# Antibody variants against a strand-and-loop site on FrlR

The site on FrlR, a DNA-binding transcriptional regulator from Streptomyces, posed a problem of mixed chemistry. Its strands placed an arginine beside greasy side chains, and an adjoining proline-rich loop presented hydroxyl groups, backbone and charges of both signs. A binder had to cover nonpolar surface without leaving the polar groups unpaired.

The binder was an antibody Fv, with its heavy chain (HC) and light chain (LC) each numbered sequentially. Structures and binding changes alike came from a computer model's assessment of each variant, and none was measured.

Target sequence: MSDDDSFEVLYEYVRIADLVAADIASGRLPLGARLPGEQELADLHGVSVSTSRRVRRELVRRGLVRALPAKGTFVIRTSPVDPGHDEAPPPSP

Starting design: VH: EVQLVQSGAEVKKPGSSVKVSCKASGYSINLIAIHWVRQAPGQGLEWIGEIVPVIDDAKYNQKFKDRATLTVDKSTSTAYMELSSLRSEDTAVYYCARIDVRSNSKAFDVWGQGTLVTVSS VL: DIQMTQSPSSVSASVGDRVTITCKASQSIGIFLAWYQQKPGKSPKLLIYKASNLHSGVPSRFSDSGSGTDFTLTISSLQPEDFATYFCQQYYSDTPTFGGGTKVEIK

In the starting model, CDR-H2 lay against target L31, G32, R66, L68, F74 and I76. CDR-H3 followed the target loop from R77 to D82, and the LC met that loop from D82 onward. Each step was compared with the working design, the best variant up to that point.

## 1. HC R102K

Introducing HC R102K was predicted to leave binding about the same. The arginine, in CDR-H3, had only grazed target R77 and S79, and lysine brushed the same residues along with T78. Either long, positive side chain seemed acceptable at this lightly engaged position. The working design kept arginine.

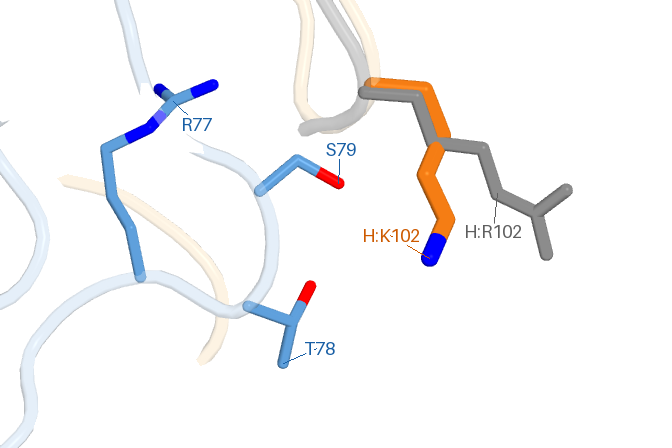
HC R102K beside target R77, T78 and S79, with the old side chain gray, the new one orange and target residues blue. In every panel, a dashed line is a polar contact in that particular model; a bond that most other predictions lack is treated as absent in the text.

## 2. HC N104D

The thing to know about HC N104D was that it strengthened the modelled interaction. The CDR-H3 asparagine had shared a backbone-to-backbone hydrogen bond with target D82, whereas aspartate made only glancing contact with target R77, S79, P80 and V81.

Elsewhere, HC V101 settled against target L31 and R77, trading its backbone hydrogen bond to R77 for one with the backbone of T78. LC K50 lost its salt bridge to target D82, and LC Y92 stopped packing against target D86. The new negative charge may have favored a position near target R77, helping to reseat the loop. HC N104D entered the working design.

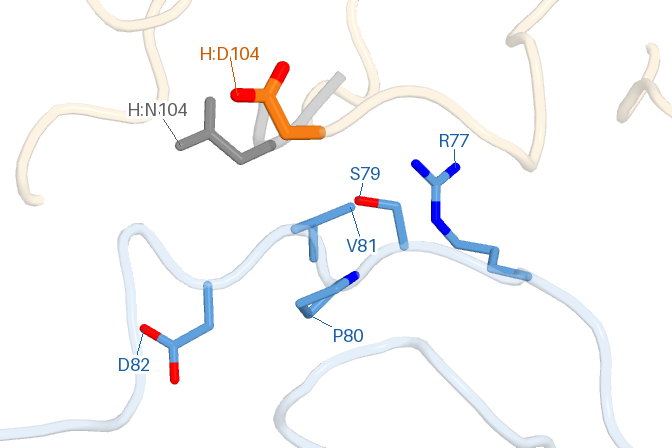
HC N104D with target R77, S79, P80, V81 and D82.

## 3. HC I55L

The predicted effect of HC I55L was that binding got far weaker. This CDR-H2 isoleucine had nestled among target R66, L68, F74 and I76, and with leucine the model found no reliable placement for the antibody. Leucine has the same size and similar greasiness but branches one carbon farther from the backbone, so the patch appeared to select for shape. Isoleucine stayed.

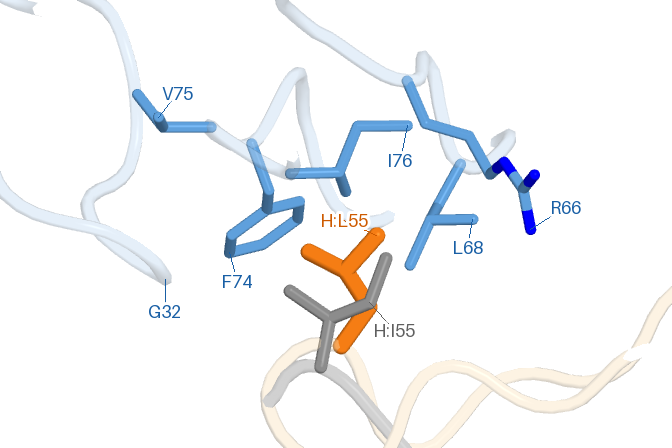
HC I55L laid onto the working design's pose, with target R66, L68, F74 and I76.

## 4. HC I55A

Introducing HC I55A lowered predicted binding sharply, and the binding geometry was again uncertain. Alanine's methyl group probably could not span the hydrophobic surface that isoleucine had covered on target L68, F74 and I76. The mutation was dropped.

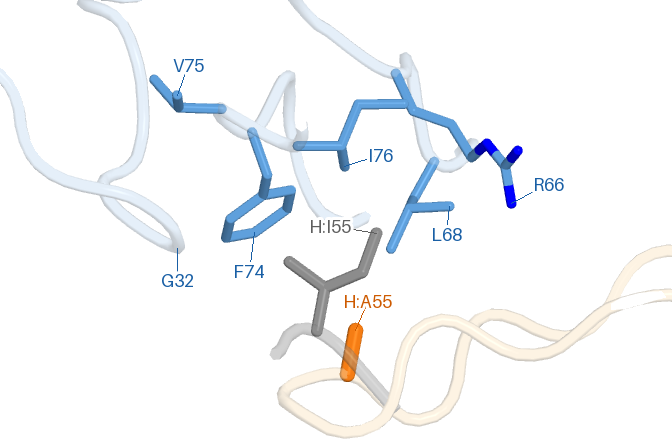
HC I55A overlaid on the working design's pose, near target R66, L68, F74 and I76.

## 5. HC I55W

The main point about HC I55W was that it greatly weakened the computed interaction. No dependable complex emerged. Tryptophan offers ample nonpolar surface, but its rigid rings may have been too large for the space beside target L68, F74 and I76. Smaller, larger and differently branched replacements had all fared poorly, which suggested a close fit around isoleucine, and the working design retained it.

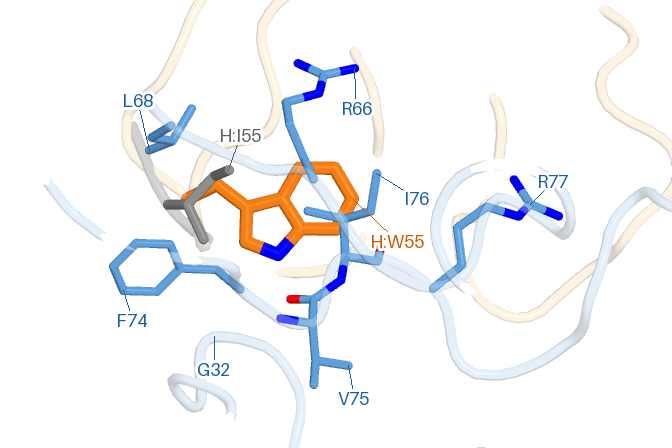
HC I55W laid onto the working design's pose, with target R66, L68, F74, I76 and R77.

## 6. HC E50K

The expected effect of HC E50K was much weaker binding. The CDR-H2 glutamate had formed a salt bridge with target R66, and the lysine variant could not be placed with confidence. Reversing the charge presumably turned attraction into repulsion, where HC K59 already held a positive charge close to that arginine. Glutamate was kept.

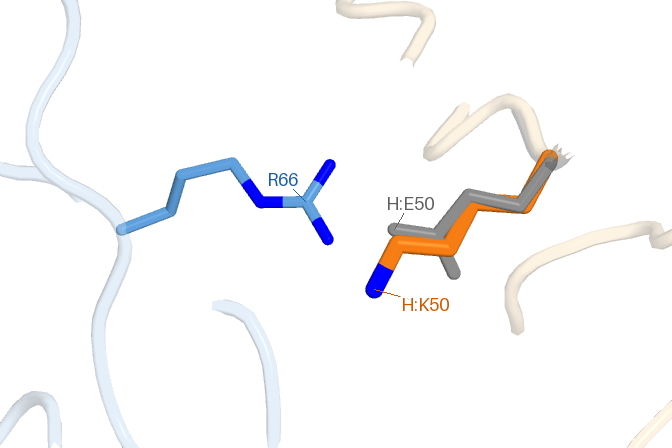
HC E50K overlaid on the working design's pose, beside target R66.

## 7. HC R102L

Introducing HC R102L was predicted to lower binding steeply. The model gave no trustworthy arrangement, although the arginine had only skimmed target T78 and S79. Those contacts did not explain so large a loss. Since lysine had been tolerated, positive charge or a long, water-compatible side chain may have mattered. The working design was unchanged.

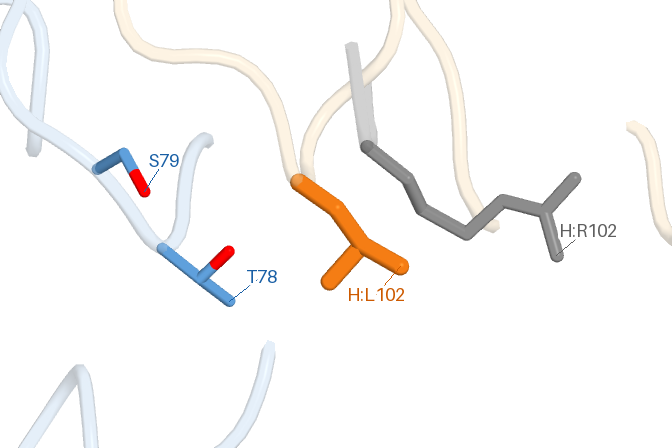
HC R102L with target T78 and S79.

## 8. HC V101T

The thing to note about HC V101T was that it left the predicted interaction about as strong as before. Like valine, threonine at this CDR-H3 position rested on target L31 and R77 and hydrogen-bonded backbone to backbone with T78, and it also reached target I76. LC Y91 gained contact with target V81, while LC I31 and F32 lost theirs with target P83. Threonine's similar size and branching probably let it stand in for valine, but it was not carried forward.

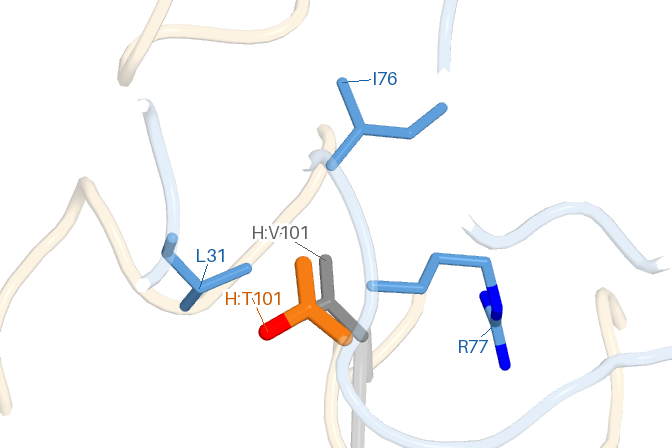
HC V101T with target L31, I76 and R77.

## 9. HC V101W and HC D104G

The computed effect of HC V101W with HC D104G was that binding got far weaker. Valine had lain against target L31 and R77, and aspartate had lightly touched the target loop, but the double variant had no convincing bound geometry. Tryptophan might have crowded the backbone pairing with target T78, or glycine might have loosened CDR-H3 and removed a useful charge. The effects could not be separated, and neither mutation was kept.

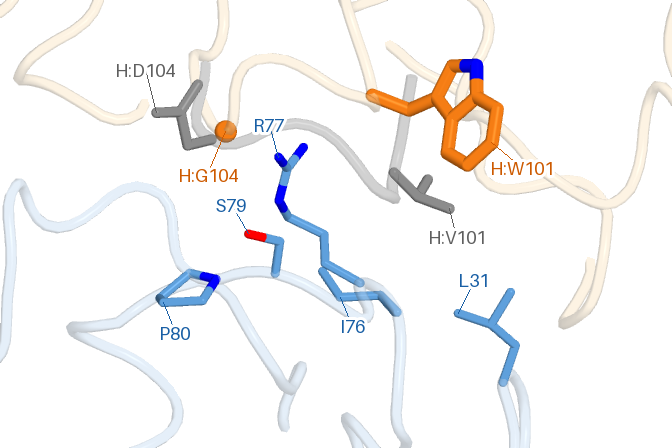
HC V101W and HC D104G laid onto the working design's pose, with target L31, I76, R77, S79 and P80.

## 10. HC R102G

Introducing HC R102G greatly reduced modelled binding and left the complex poorly defined. Again, arginine's faint contacts with target T78 and S79 offered little explanation. Glycine adds flexibility, but leucine had also fared badly, so their shared loss of a long, charged side chain was the simpler inference. Arginine remained.

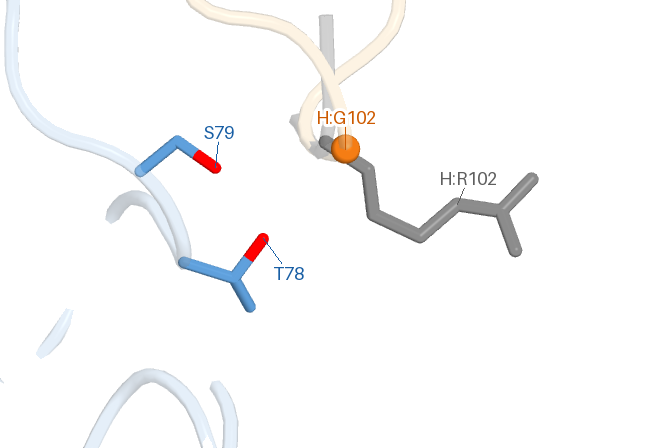
HC R102G with target T78 and S79.

## 11. LC F32A and LC N53T

The thing to know about LC F32A with LC N53T was that the pair greatly strengthened the predicted interaction. The CDR-L1 phenylalanine had pressed against target V81, D82 and P83, whereas alanine made no lasting contact. At LC position 53, in CDR-L2, neither asparagine nor threonine consistently reached the target.

The new contacts appeared in CDR-H3. The HC R102 backbone hydrogen-bonded to target S79, and HC D104 paired backbone to backbone with target D82, although this brought like charges together. Removing the aromatic ring may have let the target loop settle along CDR-H3, but neither mutation was tried alone, so the credit belonged to the pair. Both entered the working design.

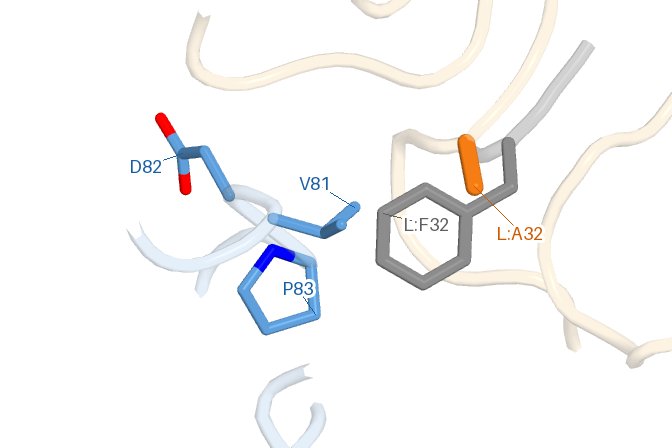
LC F32A with target V81, D82 and P83.

## 12. HC A33I

The expected effect of HC A33I was stronger binding. The CDR-H1 alanine had made no persistent target contact, while isoleucine just reached target I76 and R77. HC V101 also gained a backbone hydrogen bond to target T78. With so little direct contact, the larger side chain may have helped by filling space and supporting the neighboring loops. The mutation was carried forward.

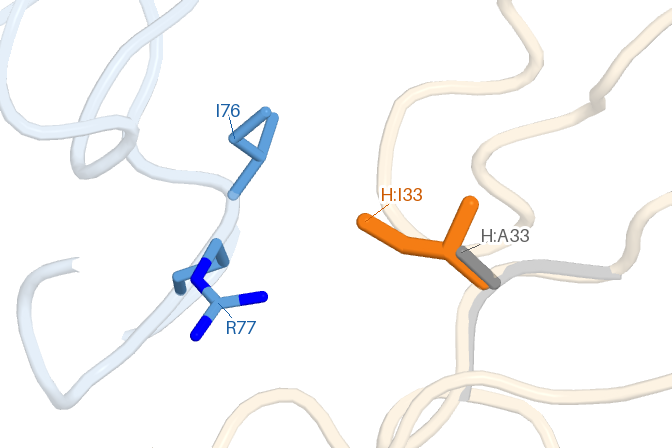
HC A33I with target I76 and R77.

## 13. HC S103G

Introducing HC S103G left predicted binding essentially intact. Glycine kept this CDR-H3 position's backbone hydrogen bond to target R77 and added one to S79. Meanwhile, HC V101 lost its newly gained bond to target T78, and HC R102 lost its bond to target S79. The changes seemed to balance, and the serine hydroxyl appeared dispensable. With no clear gain, the working design kept serine.

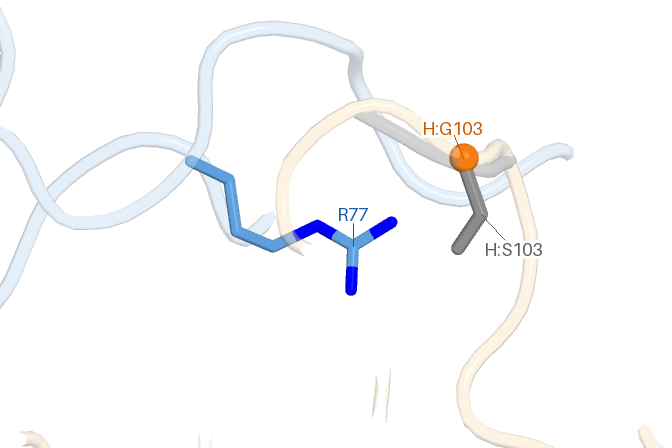
HC S103G beside target R77.

## 14. HC R102L

The point about HC R102L, now made in the updated working design, was that it weakened the computed interaction. Leucine preserved arginine's backbone hydrogen bond to target S79 and added packing against T78, so the contacts did not account for the decline. The loss was milder than in step 7 but again fitted a preference for a positive, hydrophilic side chain. Leucine was set aside.

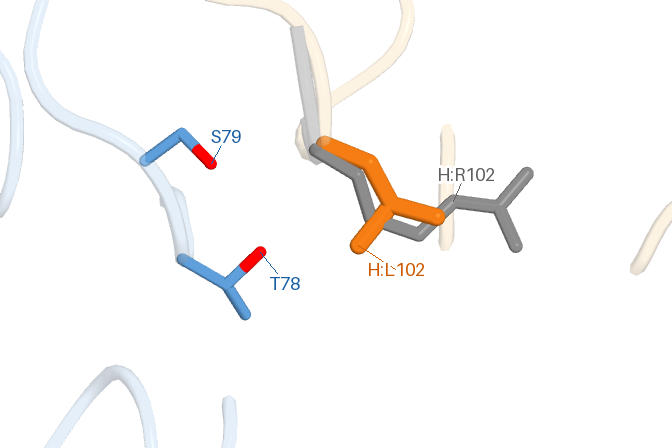
HC R102L beside target T78 and S79.

## 15. HC I99V

The predicted effect of HC I99V was that binding got neither clearly stronger nor weaker. At the base of CDR-H3, both isoleucine and valine made only marginal contact with target R77. Backbone hydrogen bonds from HC V101 to target T78 and from HC R102 to target S79 dropped away, as in step 13, suggesting that these particular bonds were not decisive. Isoleucine stayed.

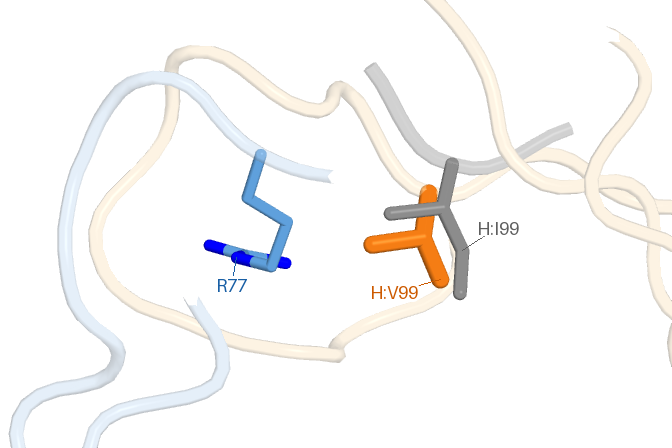
HC I99V with target R77.

## 16. HC I99L

Introducing HC I99L was expected to leave binding much as it was. Leucine grazed target R77 just as isoleucine had. The same swap had been very costly at HC position 55, which suggested that branching mattered more where a side chain fitted closely against the target. The working design did not change.

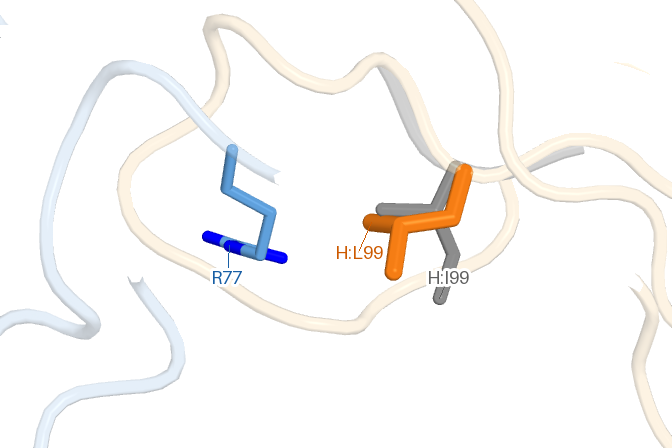
HC I99L with target R77.

## The best design and what the target favored

The best design was the one from step 12, carrying HC A33I, HC N104D, LC F32A and LC N53T. It was predicted to bind far better than the start, and its interface was modelled with confidence.

Final design: VH: EVQLVQSGAEVKKPGSSVKVSCKASGYSINLIIIHWVRQAPGQGLEWIGEIVPVIDDAKYNQKFKDRATLTVDKSTSTAYMELSSLRSEDTAVYYCARIDVRSDSKAFDVWGQGTLVTVSS VL: DIQMTQSPSSVSASVGDRVTITCKASQSIGIALAWYQQKPGKSPKLLIYKASTLHSGVPSRFSDSGSGTDFTLTISSLQPEDFATYFCQQYYSDTPTFGGGTKVEIK

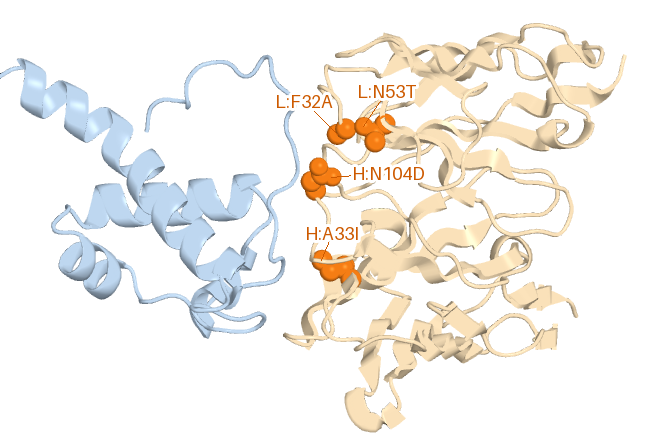
The whole final complex, with the target pale blue, the binder pale orange and side chains that differ from the start as orange spheres.

Around the target's strands, the predictions favored closely fitted aliphatic residues flanked by acids. HC I55 covered target L68, F74 and I76, supported by HC V52 on target I76 and HC V54 on target L31 and G32. HC E50 and D57 formed salt bridges with target R66.

Along the target's loop, they favored backbone hydrogen bonding from HC positions 101 to 105. The preferred HC side chains were valine or threonine at 101, arginine or lysine at 102, aspartate over asparagine at 104, and isoleucine over alanine at nearby 33. Serine or glycine served at HC 103, as did isoleucine, valine or leucine at HC 99. Farther along, HC K106 met target V81, LC K50 again formed a salt bridge with target D82, and LC I31 lay against target P83 and G84. LC A32 and T53 were favored as a pair.

The predictions argued against changing the size or branching of HC I55, putting a positive charge at HC 50, using leucine or glycine at HC 102, or combining tryptophan at HC 101 with glycine at HC 104.